# Designing a minibinder against shikimate kinase

The target is a bacterial shikimate kinase, an enzyme in the pathway that leads to aromatic amino acids.

Target sequence: MAQKNGKDPGPALNIYLTGFMCAGKTLTGGALAAALGLPFLDSDALLRKKTGTRLAVIIRRDGLGVFRRLEAALVKELAARGGRVIALGGGVYPSRRWKGLLKRTGTTVFLDCPWPELAKRLEAERSGRPLLDGPWEKALPRAKKLYEARRVFYRRADIKIDTAGLNPRQAAEKIKKALSE

Starting binder, 66 residues: QRRESKKERRARLMVEIIAMLIALYAFYRESANSPDRDNPAGRDYRAEILQEIDELMDDLLDLLEE

Folding the sequences together gives this model.
Amino acid sequence: MAQKNGKDPGPALNIYLTGFMCAGKTLTGGALAAALGLPFLDSDALLRKKTGTRLAVIIRRDGLGVFRRLEAALVKELAARGGRVIALGGGVYPSRRWKGLLKRTGTTVFLDCPWPELAKRLEAERSGRPLLDGPWEKALPRAKKLYEARRVFYRRADIKIDTAGLNPRQAAEKIKKALSE
Amino acid sequence: QRRESKKERRARLMVEIIAMLIALYAFYRESANSPDRDNPAGRDYRAEILQEIDELMDDLLDLLEE
Repeated sequence: MAQKNGKDPGPALNIYLTGFMCAGKTLTGGALAAALGLPFLDSDALLRKKTGTRLAVIIRRDGLGVFRRLEAALVKELAARGGRVIALGGGVYPSRRWKGLLKRTGTTVFLDCPWPELAKRLEAERSGRPLLDGPWEKALPRAKKLYEARRVFYRRADIKIDTAGLNPRQAAEKIKKALSE
Repeated sequence: QRRESKKERRARLMVEIIAMLIALYAFYRESANSPDRDNPAGRDYRAEILQEIDELMDDLLDLLEE
């Protein structure tokens, strides 16, 4: 009978950071978690740690279906516990696959980095990113097209934060303010 | 100056996604036909293209279900 007497207060909501690659999810997420006194998790880093290898190797070796099942299991595991700041991989956002789970288990925040600033970050951070490999005059327009196709879905987030000119701490404070409104 | 309706905006977005899918397929084929296609970087690039195609296909299905 002890567990029946209100020992299930319901999970605290998570705070999910979404956005395109190089949008600052990890750095801003860390700063936000520190400001809120909450744990910080990065889903891509956790997937690499759990599998011991890079995402592209899983897809190449085992197929896209295996990768999708691993990603789904991790995202569901993260969503099962609340009260954390979670930076989501670029493919996890309020779309058909994820919108229900994310909405039920937390607040989604889109780090909306304007294209001119994002393009500079993509160039500076392109090392180790296969999609940005090769001649920049080909890679940059490819990234822009992908960014534009996805931004509409990212903008389905509960909170949208224009990060123009903001460092990670400033972006985190802007998110913290939006969360209390 | 006429505002784009929600239906027109959705249709335009679907066209943009289809155009990106076509472009990603072309990028995949270009990489698969290059002299260095079998190096790890080339294989990783194509794997990430497949991931992007899959995600955009899911987005297209989302729009069709609305």

The site is mostly helical and rich in basic residues, including the target's Arg60, Arg68, Arg96 and Arg150, with nonpolar side chains such as Ile59, Leu131 and Phe153 among them. The binder meets it with two helices.

All structures and changes in binding described here come from computer prediction, with no laboratory measurement. Each candidate makes replacements in the baseline, the best binder so far, and is compared with it.

## P40D and Q51Y

What follows from these two replacements in the second helix?

Predicted binding is stronger, and both enter the baseline. The binder's Pro40 has no steady partner, whereas Asp40 forms a salt bridge with the target's Arg60. Tyr51 keeps glutamine's packing against the target's Ile59 and Phe67, extends it to Leu55, Leu64, Arg68 and Gly91, and hydrogen-bonds to Arg68 and Glu71. Either replacement, or both, could account for the gain.

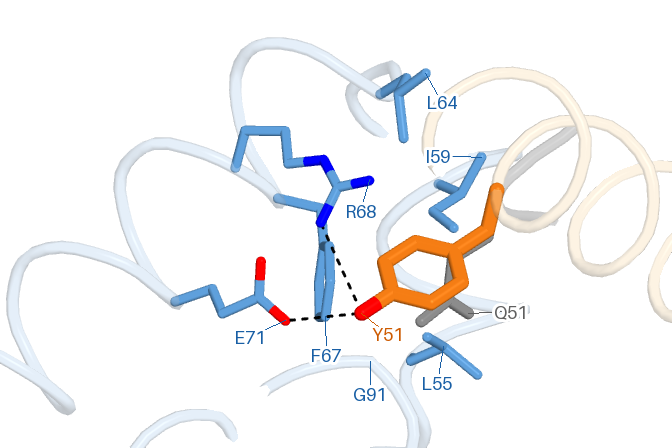
Q51Y, with the old side chain in gray, the new one in orange and target residues including Ile59, Phe67, Arg68 and Glu71 in blue. Dashes in these pictures mark polar contacts in a single prediction; the text goes by what most predictions agree on, which may be fewer bonds.

## D62E

How does a longer acid fare near the end of the second helix?

Predicted affinity is essentially unchanged, so Asp62 stays. Either acid forms salt bridges with the target's Lys99 and Arg156 and a hydrogen bond to the Arg96 backbone. Glutamate gives up packing against the target's Phe153, at no evident cost.

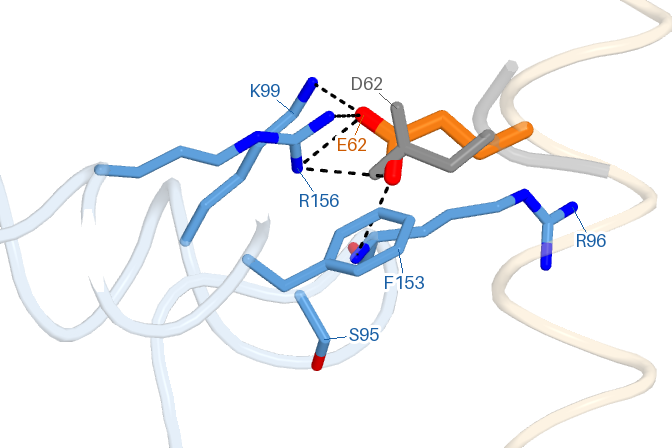
D62E with the target's Arg96, Lys99, Phe153 and Arg156.

## E55N

What happens when a shorter, neutral side chain takes position 55?

The candidate scores far above the baseline and takes its place. The binder's Glu55 forms salt bridges with the target's Arg68 and Arg97 and a hydrogen bond with Tyr93, but also lies close to the negatively charged Glu71. Asn55 simply hydrogen-bonds to Arg68. Relief from that repulsion plausibly outweighs the lost bonds: even on a basic surface, an acid can have an unfavorable neighbor.

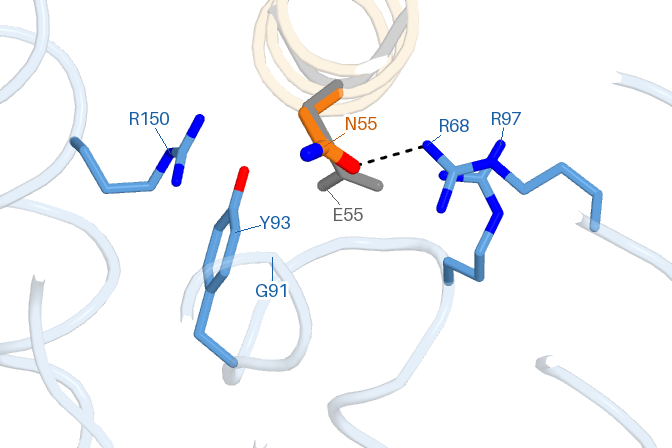
E55N with the target's Arg68, Tyr93 and Arg97.

## D54E and D59F

What comes of lengthening one acid and making another aromatic?

The pair is predicted to destabilize the complex severely and is dropped. Like the aspartate before it, the binder's Glu54 touches the target's Leu64 and pairs with Arg68 and Arg97. Phe59 packs against the target's Tyr93, Arg150 and Phe153, but cannot make aspartate's hydrogen bonds to Tyr93 and Ser95. This candidate cannot separate the two effects.

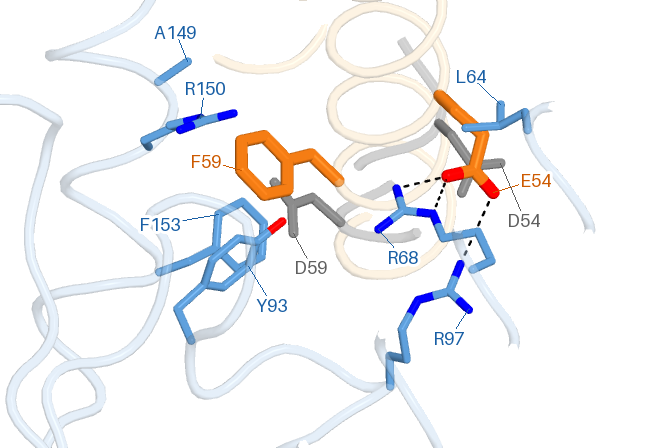
D54E and D59F with the target's Leu64, Arg68, Tyr93, Arg97 and Phe153.

## D59F

What does the phenylalanine do by itself?

Predicted affinity is lower, and Asp59 is retained. The hydrogen bonds to the target's Tyr93 and Ser95 vanish again, and the binder's Leu13 and Ile17 lose touch with the target's Phe153. The ring may both remove useful polar bonds and crowd the first helix. The milder loss here suggests that D54E adds to the penalty in the pair, though its own contacts do not show why.

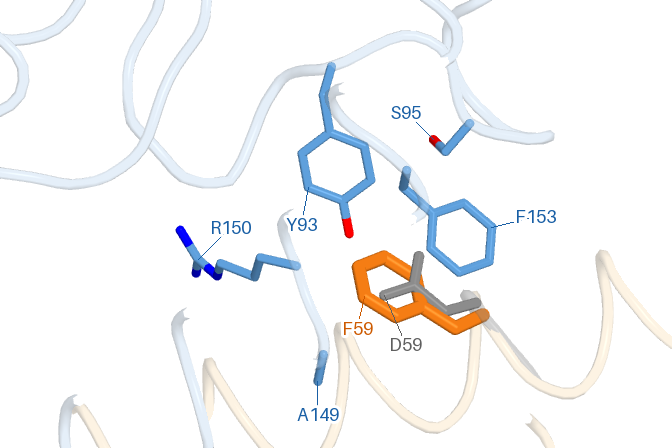
D59F with the target's Tyr93, Ser95, Arg150 and Phe153.

## E52D

Does it matter if the acid at position 52 is one carbon shorter?

It does: the candidate scores below the baseline and is set aside. The binder's Glu52 lies against the target's Leu131 and Leu146 while pairing with Arg150. Asp52 keeps that salt bridge and adds a hydrogen bond to Tyr93, but leaves both leucines. The binder shifts, and its first helix loses contact with the target's Val152 and Phe153. Glutamate's reach probably lets it pack and pair charges at once.

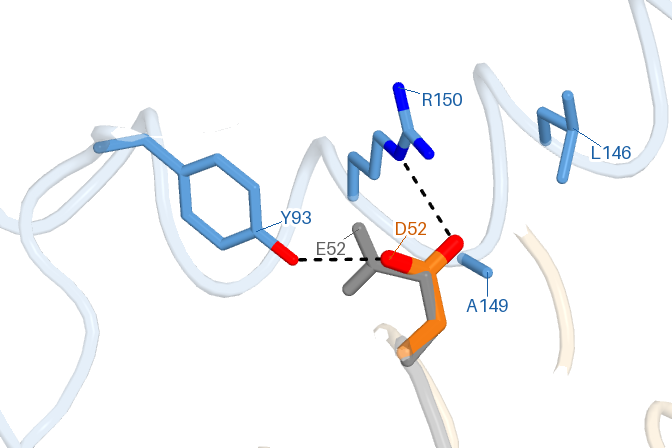
E52D with the target's Tyr93, Leu146 and Arg150, the old binder overlaid on the new pose.

## I49V

What is the effect of trimming a methyl group at position 49?

Predicted binding holds steady, and Ile49 remains. Both side chains only graze the target's Leu131, so there is probably little to gain or lose.

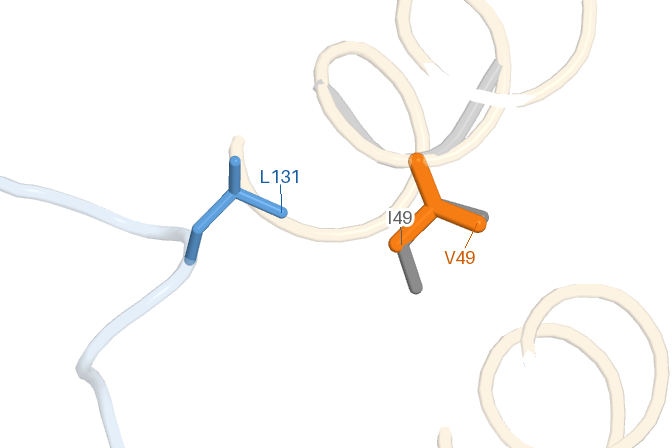
I49V with the target's Leu131.

## Y45F and D62S

How does the binder respond to losing a hydroxyl and a charge?

Predicted binding is weaker, so neither replacement is kept. Phe45 loses tyrosine's hydrogen bond to the target's Arg142 and its packing against Pro130, while gaining contact with Lys145. Ser62 still touches the target's Arg96, but loses the hydrogen bond to its backbone and the salt bridges to Lys99 and Arg156. Those bridges are a plausible cost, although neither replacement is isolated.

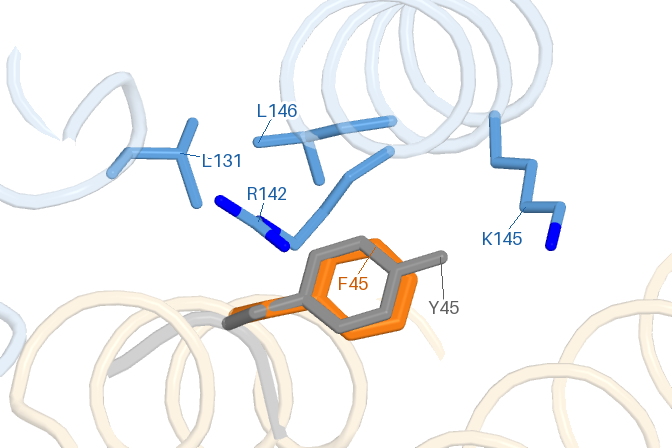
Y45F with the target's Leu131, Arg142 and Lys145, the old binder overlaid on the new pose.

## E48D

How does shortening the acid at position 48 turn out?

The candidate scores level with the baseline, which keeps Glu48. Asp48 still packs against the target's Pro130 and trades contact with Ala56 for a hydrogen bond to the Leu131 backbone, apparently an even exchange.

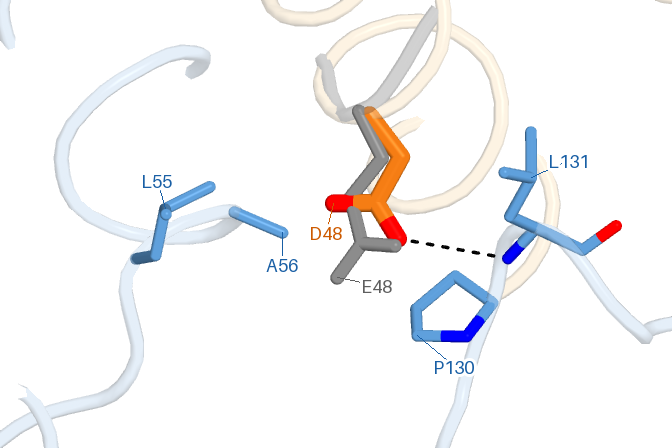
E48D with the target's Ala56, Pro130 and Leu131.

## Y45V

What if a small branched side chain replaces the ring at position 45?

This replacement is predicted to stabilize the complex and joins the baseline. The binder's Tyr45 packs against the target's Pro130, Leu131 and Arg142 and hydrogen-bonds to the arginine. Val45 touches just Pro130 and Asp133, while the binder's Phe27 now reaches the target's Leu131. Removing bulk may let the two helices settle better against this loop. The tyrosine's hydrogen bond appears dispensable.

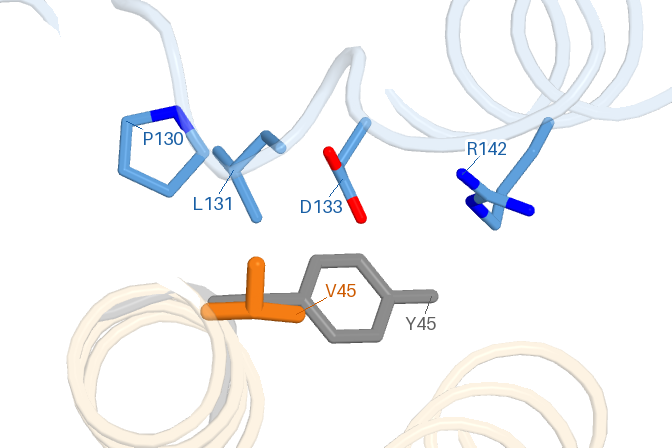
Y45V with the target's Pro130, Leu131, Asp133 and Arg142.

## I17E

What does an acid do at this position in the first helix?

Predicted affinity is much lower, and Ile17 is kept. Isoleucine packs against the target's Phe153, whereas glutamate lies against Lys145 and Leu146 without forming a salt bridge. Other first-helix contacts rearrange, including the loss of those to the target's Val152 and Leu131. A charge in this nonpolar patch probably pays for shedding water and gets little in return.

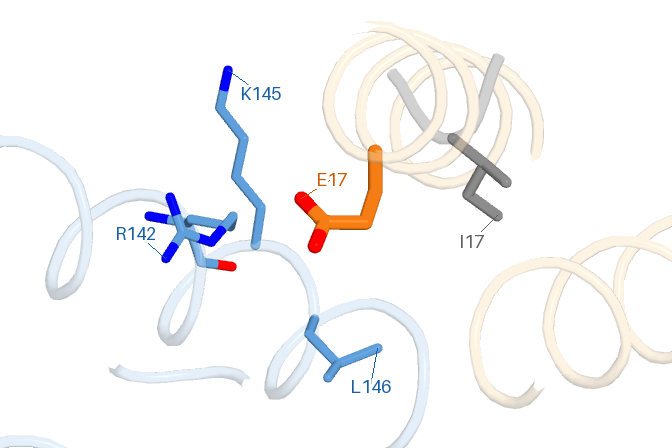
I17E with the target's Arg142, Lys145 and Leu146, the old binder overlaid on the new pose.

## Y51K

How does lysine compare with tyrosine at position 51?

The two score about the same, and Tyr51 stays. Lys51 loses the hydrogen bond to the target's Glu71, but packs against Ile59, Leu64 and Phe67 and makes a backbone hydrogen bond with Arg68. Its long carbon chain may stand in for the ring, so an aromatic residue does not seem essential.

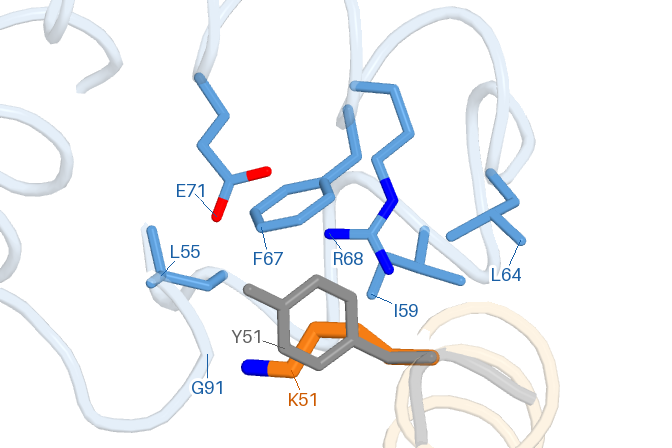
Y51K with the target's Ile59, Leu64, Phe67, Arg68 and Glu71.

## A47P

What results from a proline within the second helix?

The candidate falls below the baseline and is discarded. Pro47 keeps alanine's contacts with the target's Ala56 and Ile59 and adds Arg60. However, salt bridges break between the binder's Asp40 and the target's Arg60, and between the binder's Asp44 and the target's Arg54. Proline lacks a backbone hydrogen-bond donor and may distort the stretch of helix carrying those acids.

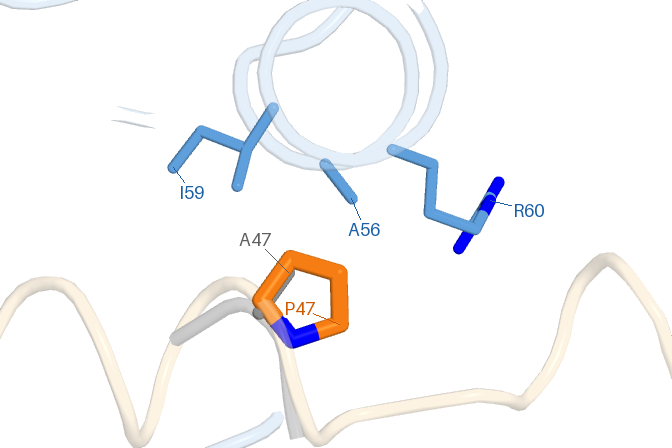
A47P with the target's Ala56, Ile59 and Arg60.

## D62E with Asn55 and Val45 in place

How does this replacement fare in the updated baseline?

Predicted affinity again hardly moves, and Asp62 remains. Glutamate loses packing against the target's Ser95 and Phe153, but preserves the bonds to Arg96, Lys99 and Arg156. Charge seems to matter more than length here.

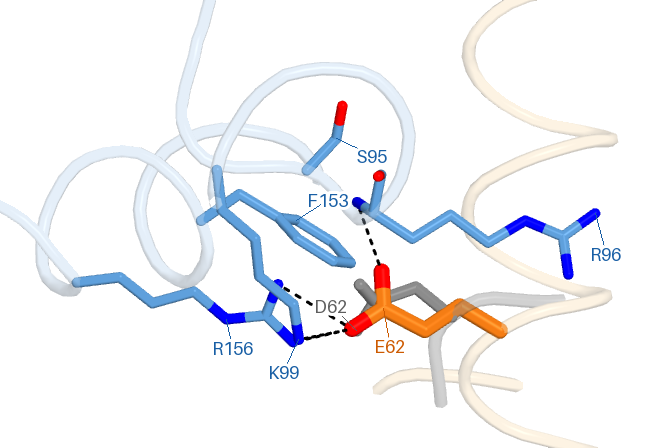
D62E with the target's Ser95, Arg96, Lys99, Phe153 and Arg156.

## E16I and L61Q

What happens when one position turns nonpolar and another turns polar?

Predicted binding is comparable, and neither is adopted. The binder's Glu16 only brushes the target's Glu148, while Ile16 packs against it and Ala149. Gln61 rests on the target's Arg96, as leucine does. Both positions may be tolerant, or their effects may cancel.

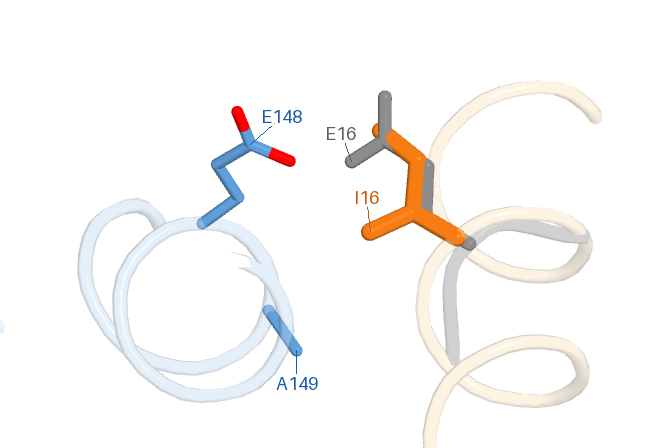
E16I with the target's Glu148 and Ala149.

## A41R

What does a long, basic side chain do at position 41?

The candidate scores on a par with the baseline, so Ala41 stays. Alanine has no steady target contact, while arginine forms a salt bridge with the target's Asp133. The cost of desolvating and ordering that flexible side chain may offset the new bond.

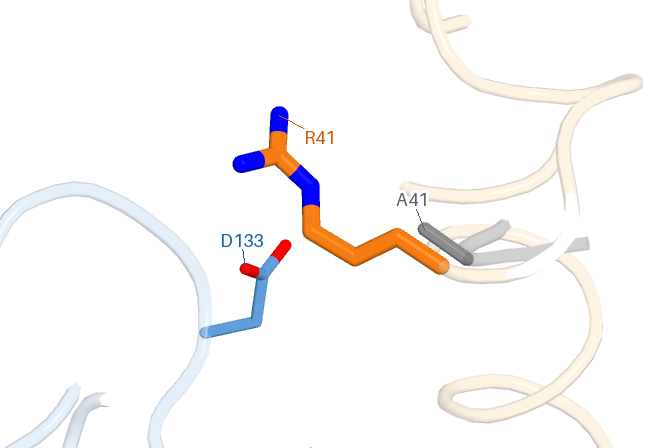
A41R with the target's Asp133.

## E65D

What comes of a shorter acid next to the binder's last residue?

Predicted stability is much the same, and Glu65 is retained. Asp65 no longer packs against the target's Arg96 but keeps the salt bridge to it, which seems sufficient.

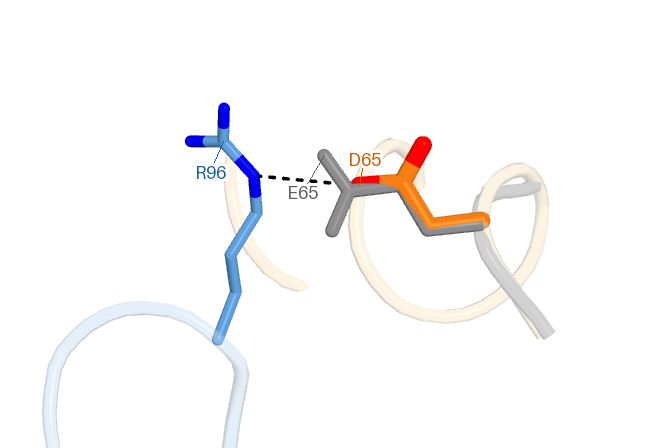
E65D with the target's Arg96.

## What this target wants from a binder

The best design carries P40D, Y45V, Q51Y and E55N. It scores far above the starting binder, and its interface is predicted with confidence.

Final binder: QRRESKKERRARLMVEIIAMLIALYAFYRESANSPDRDNDAGRDVRAEILYEIDNLMDDLLDLLEE

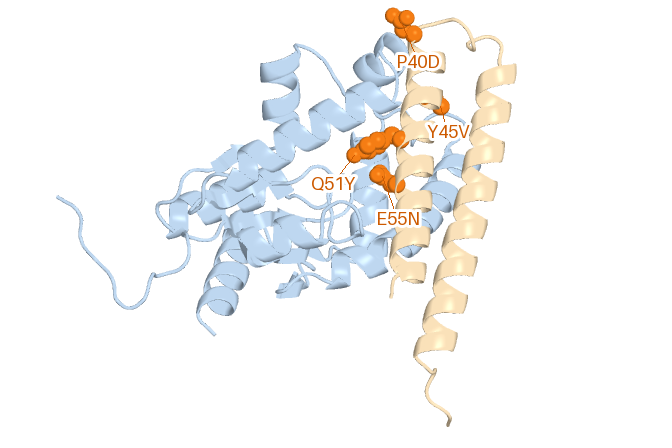
The final complex, with the target in pale blue, the binder in pale orange and side chains that differ from the start as orange spheres.

The predictions favor a second helix whose acids meet the target's basic residues: Asp40 and Asp44 at Arg60, Glu52 at Arg150, Asp54 at Arg68 and Arg97, Asp58 and Glu65 at Arg96, and Asp62 at Lys99 and Arg156. Not all of these are tested individually. Binder positions 48, 62 and 65 accept either acid, while 52 prefers glutamate's reach and 59 prefers hydrogen-bonding aspartate to phenylalanine.

Position 55, near the target's Glu71, favors neutral asparagine. Position 45 favors compact valine, and 51 accepts tyrosine or lysine lying against the target's Ile59 and Phe67. On the first helix, nonpolar Ile17 suits the target's Phe153, with the binder's Leu13, Met20 and Phe27 extending the packing.

The predictions argue against glutamate at 17 or 55, proline at 47, tyrosine at 45 and phenylalanine at 59. They also suggest caution about removing the charge at 62 or lengthening Asp54. Extra contacts alone do not ensure stronger predicted binding: each side chain has to suit its neighbors and leave both helices well seated.